# Minibinder edits against ribonuclease VapC

The target was ribonuclease VapC from the Terrabacteria group.

Target sequence: MATPLVTADTSLIVASLLQWHPLHARAAALLREVRRVPAHALAESFSVLTRLPAQRALRPDLAIRALHGAFPEEPWSLSPAGYQSTLSRLAEAGWGGGRVYDAVIGGTAAEGGARLLSADRRALPTYALVGAAYELVD

Starting binder sequence: MSEEERRVAEIFGELAEIVKNAKGKEEEAMKRILEIFKKNPELAEGALFYFQVLQNAGVFPTEDDIEALAEIALENVRRRQRQ

The predicted pose of the binder on its target:
């Protein structure tokens, strides 16, 4: 049996890369051995890193080098069937809007059999809905 | 070339040399680079932040990375001087 797989959502990825983040030390320690994250979490992290306030936004070329350096293995991706299942579960719950992005990340972790670490308490109900084995980092 | 621009060029030239000679000594090189940023706080506001992101990502900078950071620093100096 392989070592349990661990991955992370955008909230923890960003915390692990930004020294000034309140949870930086915790996130960096937890992600030290994590080399592969959901593809959508990479995209969201890129967006966050290139849009940081106070003239701290990273140039896109530097942001992508940081993300690829930290998570060099092929990202987890959600299958077409996984996308359909995810949308169906959201619809059945009566949930919509931006929750779809958390659902994709959660569904991706679930499909890959990885425990999903998150610093975003508000995302947890969506992760539960799509069957992700999540853990809150606070 | 202004005095501030010359200083940027000198500092980033030193950083590039450290990176060039860092094979096998990357941890020591990182420490030296961070010390240089501590001594040059005006430059550190922009370049140190980007360098720390690379460090936190486990990415040792290349000479190309140092050149990109130097261009950012020089542009900030030039913009400030033309206000």

Nothing was measured in the laboratory: every structure and effect described here is a computational prediction.

## The Arg65 and Arg56 sides of the interface

Design 1, V59T+D65F, was predicted to destabilize the complex greatly. The binder's loop residue Val59 had packed against target Gly69, and Asp65 in binder helix 3 had formed a salt bridge with target Arg65. Phenylalanine cannot supply that charge, although the more polar threonine may also have contributed.

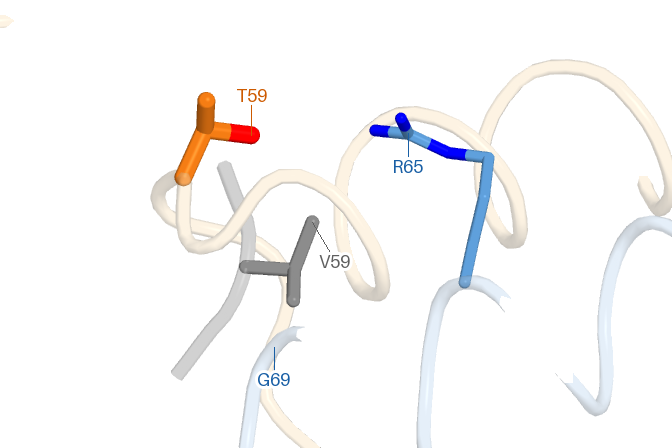
V59T overlaid on the earlier pose near target Arg65 and Gly69, with the old side chain gray, the new one orange and target residues blue. In every panel, a dashed line is a polar contact in that particular model; the description keeps to bonds found in a majority of the models.

Design 2, P41K+G46D, was predicted to stabilize the complex and became the working design. Neither helix 2 position had made steady contact, and Lys41 still made none, but Asp46 formed a salt bridge with target Arg56. Binder Glu71 also paired with target Arg59, and binder Tyr50 gained packing on target Ala57. Charge pairing may have helped, as may replacing proline and glycine in a helix.

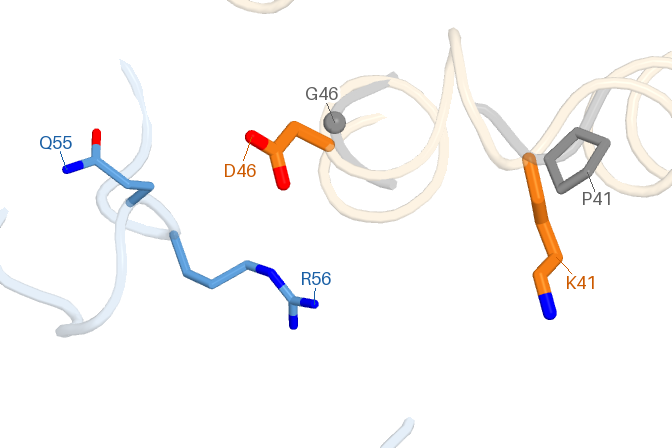
G46D and P41K, with target Gln55 and Arg56.

## Helix 2 and the following loop

With D46N+L54E, design 3 was predicted to destabilize the complex severely. Asparagine removed the binder charge that had paired with target Arg56, while glutamate replaced a leucine that grazed target Leu62, Arg65 and Ala66. No reliable binding arrangement emerged, and either edit could have been responsible.

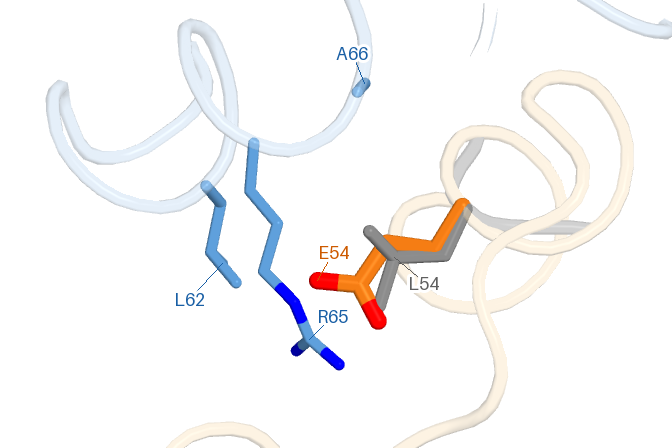
L54E beside target Leu62, Arg65 and Ala66.

Design 4 carried L54Q+N56D, and its predicted effect was strongly destabilizing. Binder Asn56 had hydrogen-bonded to target Gln19 and the Leu17 backbone while packing on Leu17 and His24. Aspartate lacks the amide's hydrogen-bond donor, and glutamine made binder position 54 polar; both were plausible costs.

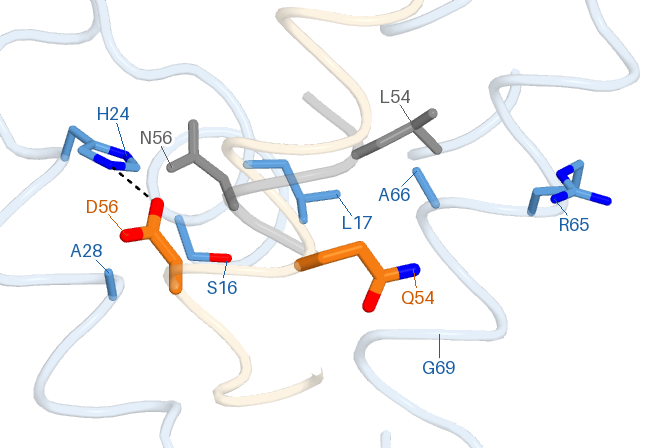
N56D and L54Q, with target residues including Leu17, His24, Arg65 and Ala66.

Design 5, F49N+A57V, was predicted to leave the complex far less stable. Binder Phe49 had rested against target Leu18, Trp20, Arg56 and Leu58, a largely hydrophobic patch ill suited to asparagine. Binder Ala57 had packed on target Ala66 and shared a backbone hydrogen bond with Ala70, perhaps leaving no room for valine.

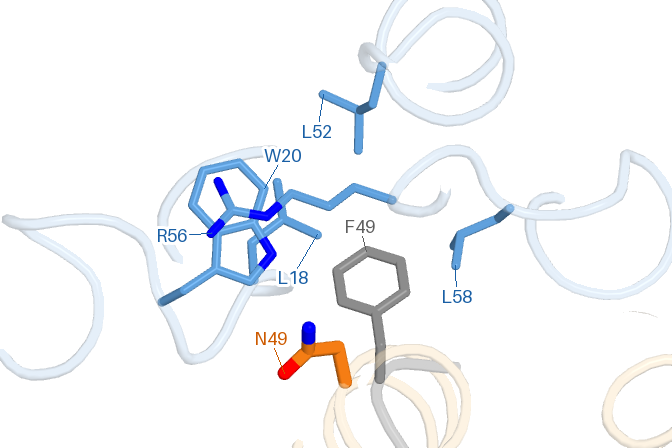
F49N among target Leu18, Trp20, Leu52, Arg56 and Leu58.

For design 6, F49I+V59W, the prediction was a large loss of stability. Isoleucine kept binder position 49 hydrophobic but lacked the ring's broad face. Tryptophan added considerable bulk where binder Val59 had lain against target Arg65 and Gly69. Poor shape matching at either site could explain the result.

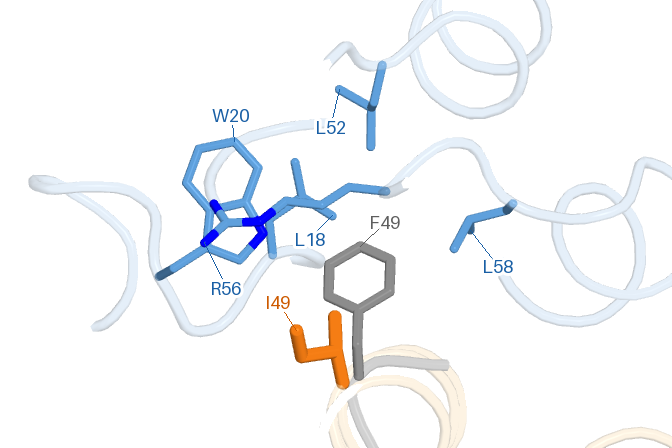
F49I facing target Leu18, Trp20, Leu52, Arg56 and Leu58.

N56L+A57D, in design 7, was predicted to destabilize the complex sharply. Leucine could not reproduce the side-chain hydrogen bonding of binder Asn56 near target Leu17 and Gln19. Aspartate brought a charge to the binder's close contact with target Ala66, where it might have been hard to solvate.

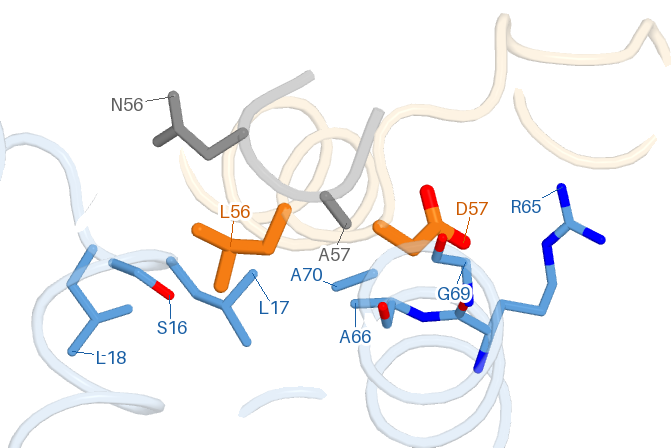
N56L and A57D superimposed on the earlier pose, with target residues including Leu17, Ala66 and Ala70.

Design 8 combined F49S+V59E and was predicted to be greatly destabilizing. Serine stripped away the binder ring that had packed on target Leu18, Trp20 and Leu58, and glutamate replaced the valine beside target Arg65 and Gly69. Any attraction to that arginine apparently failed to offset the lost nonpolar surface.

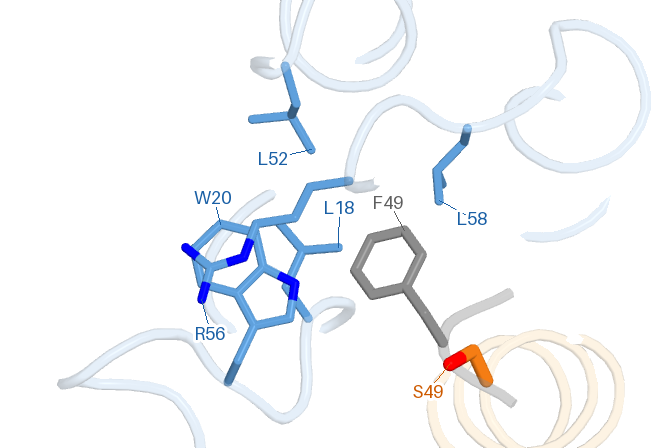
F49S near target Leu18, Trp20, Leu52, Arg56 and Leu58.

Design 9, A57S+T62Y, was predicted to destabilize the complex, though less than the preceding design. Binder Ser57 kept alanine's contacts and added a hydrogen bond to the target Ala66 backbone. In the binder loop, Tyr62 packed on target Arg65, which threonine had only brushed. These added contacts did not explain the decline.

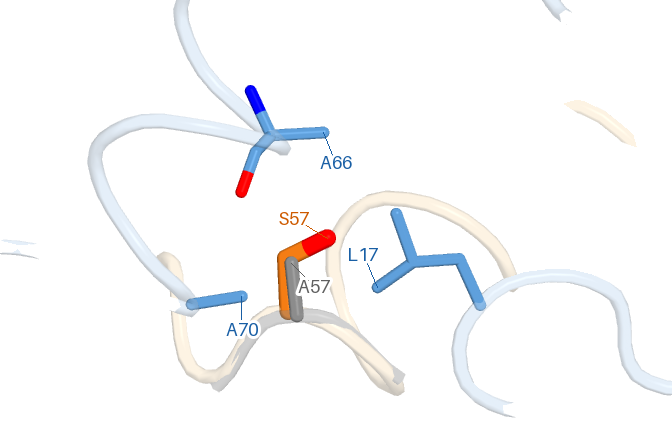
A57S with target Leu17, Ala66 and Ala70.

In design 10, F49W+L54Q was predicted to cost the complex much of its stability. Tryptophan kept binder position 49 aromatic but may have been too large for the patch around target Trp20 and Leu58. However, L54Q, near target Ala66, had also appeared in design 4 and could account for the loss.

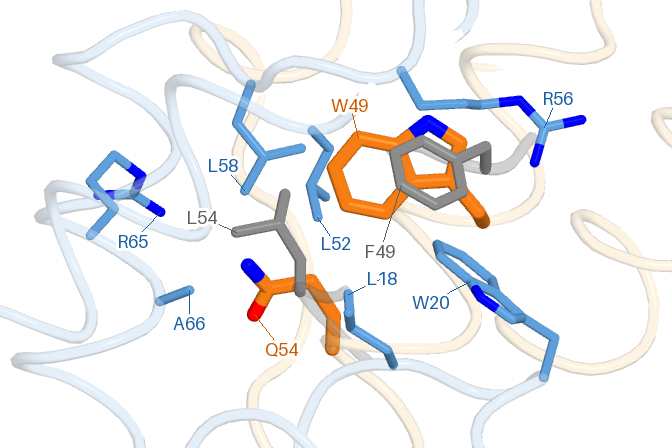
F49W and L54Q laid onto the earlier pose, with target residues including Trp20, Leu58, Arg65 and Ala66.

Design 11 introduced V53F+D65Q, with strong destabilization predicted. Binder Val53 had packed on target Leu58, where phenylalanine may have crowded the interface. Glutamine also removed the binder's salt bridge to target Arg65, a loss shared with design 1 but never tested alone.

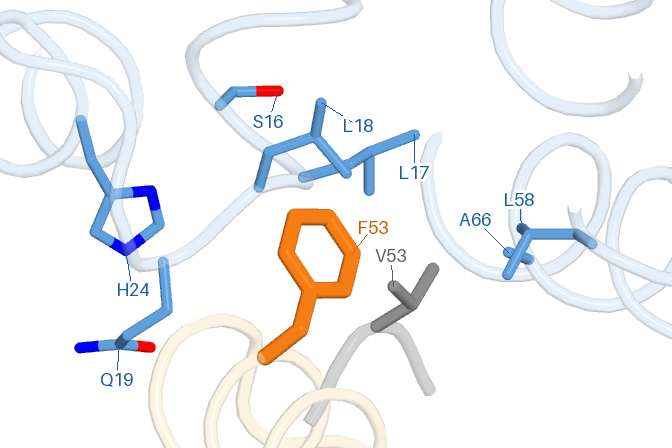
V53F placed on the earlier pose, with target residues including Leu17, Leu18 and Leu58.

Design 12, V53I+F60R, was predicted to leave stability essentially unchanged. Binder Ile53 retained contact with target Leu58 and reached Leu18, suggesting room for one extra methylene. Binder Arg60, like the phenylalanine before it, only skimmed target Arg65. Design 2 remained the working design.

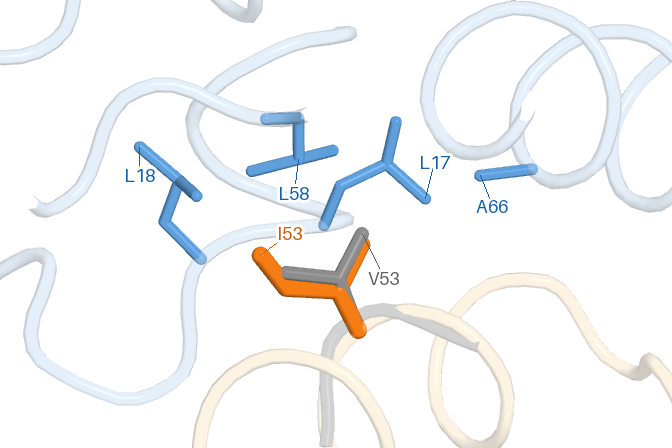
V53I among target Leu17, Leu18, Leu58 and Ala66.

## The target's Gln55–Arg59 loop and nearby helix

Design 13, K38L+Y50Q, was predicted to stabilize the complex greatly and became the working design. Binder position 38 made no steady contact before or after. Tyr50 in binder helix 2 had hydrogen-bonded to the target Ala57 backbone; Gln50 bonded to the backbones of both Ala57 and Arg59, losing packing on Ala57 but keeping it on Leu58 and Leu62. A flexible amide plausibly suited this exposed backbone better, although the edit was not isolated.

Elsewhere, binder Asp46 now packed on target Gln55, binder Asp65 packed on target Leu62, and the binder Phe60 backbone hydrogen-bonded to target Arg65.

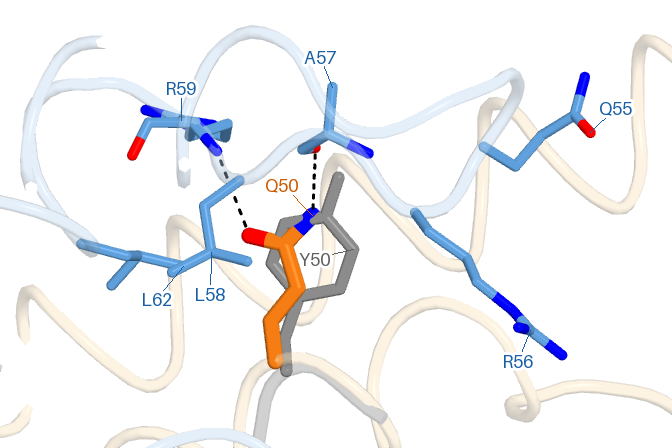
Y50Q alongside target Gln55 through Arg59 and Leu62.

Design 14, D46N+A57L, was predicted to destabilize the complex heavily. Binder Asp46 was by then packing on target Gln55, so a broken salt bridge was a less convincing explanation than in design 3. Leucine may have overfilled the space by target Ala66 and Ala70, but the two effects could not be separated.

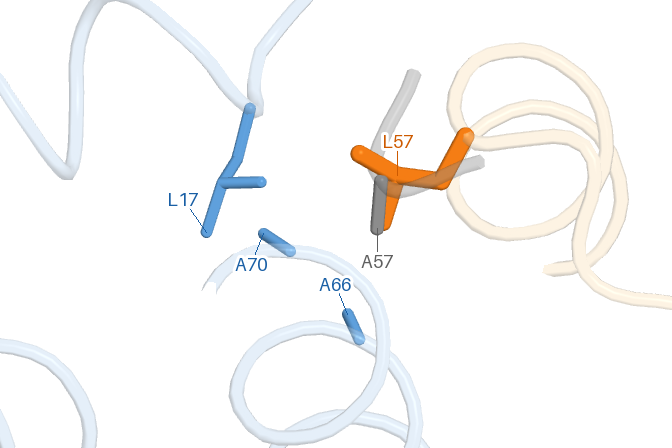
A57L next to target Leu17, Ala66 and Ala70.

For design 15, A44L+I72E, a less stable complex was predicted. Binder position 44 stayed out of steady contact, and Glu72 in helix 3 packed on target Arg59 as isoleucine had, without forming a salt bridge. Binder Glu45 paired with target Arg56 and binder Phe49 gained contact with target Leu18, while binder Arg79 left target Gln55. This mixed exchange offered no clear cause.

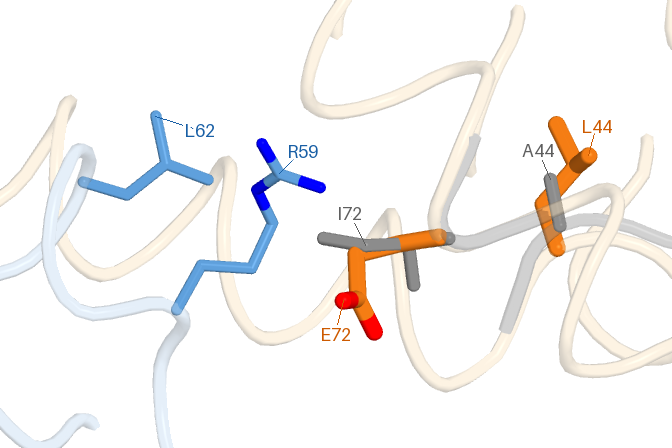
I72E and A44L, with target Arg59 and Leu62.

Design 16, F60L+N76Q, was predicted to stabilize the complex and became the working design. Binder Leu60 preserved the backbone hydrogen bond to target Arg65, and position 76 in helix 3 made no steady contact with either side chain. The contacts did not account for the gain.

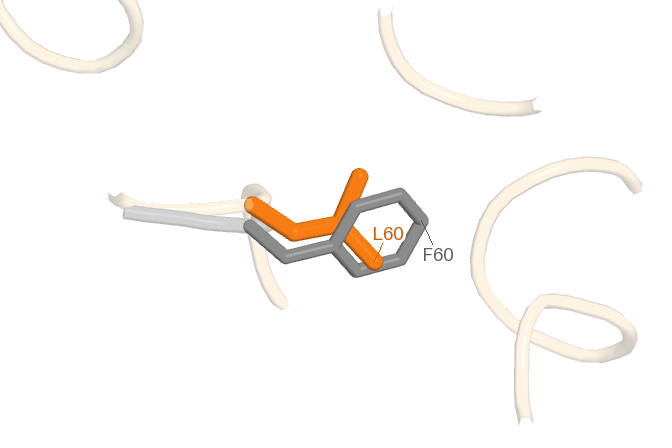
F60L, with no target residue close enough to be drawn.

## The complete interface

Design 16 was the best overall, carrying K38L+P41K+G46D+Y50Q+F60L+N76Q. Its interface was modelled with confidence, and the complex was predicted to be far more stable than at the start.

Final binder sequence: MSEEERRVAEIFGELAEIVKNAKGKEEEAMKRILEIFLKNKELAEDALFQFQVLQNAGVLPTEDDIEALAEIALEQVRRRQRQ

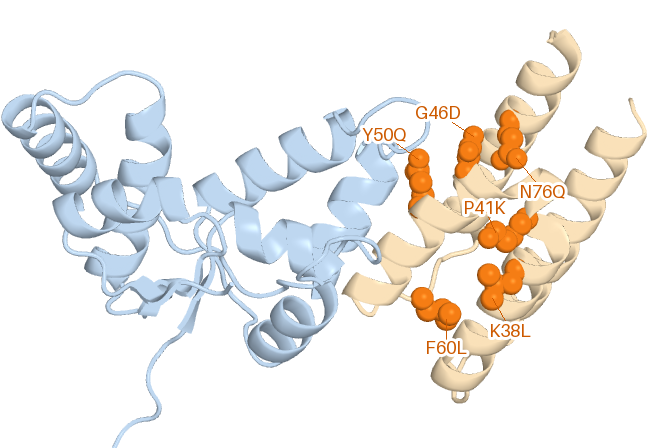
The final complex, with the target pale blue, the binder pale orange and side chains that differ from the start as orange spheres.

The predictions favored a binder helix 2 that combined fitted hydrophobic groups with amides reaching the target's backbone. Phe49 covered target Trp20, Leu52, Arg56 and Leu58; valine or isoleucine at binder position 53 met target Leu58; and binder Leu54 and Ala57 lay against target Ala66. The binder's Gln50 bonded to the target's Ala57 and Arg59 backbones, and its Asn56 to target Leu17 and Gln19.

Around this core, they favored compact binder Val59 by target Gly69, and acidic binder residues at 65 and 71 opposite target Arg65 and Arg59. Binder Asp46 and Arg79 flanked target Gln55, while the nonpolar Ala68, Leu69 and Ile72 of helix 3 covered target Arg59 and Leu62.

Designs fared poorly when they replaced binder Phe49, Asn56 or Val59, enlarged Ala57, made position 54 polar, put an aromatic ring at 53, or removed the charge at 46 or 65. Because all edits came in pairs, these preferences remained inferences, and added contacts alone did not guarantee greater predicted stability.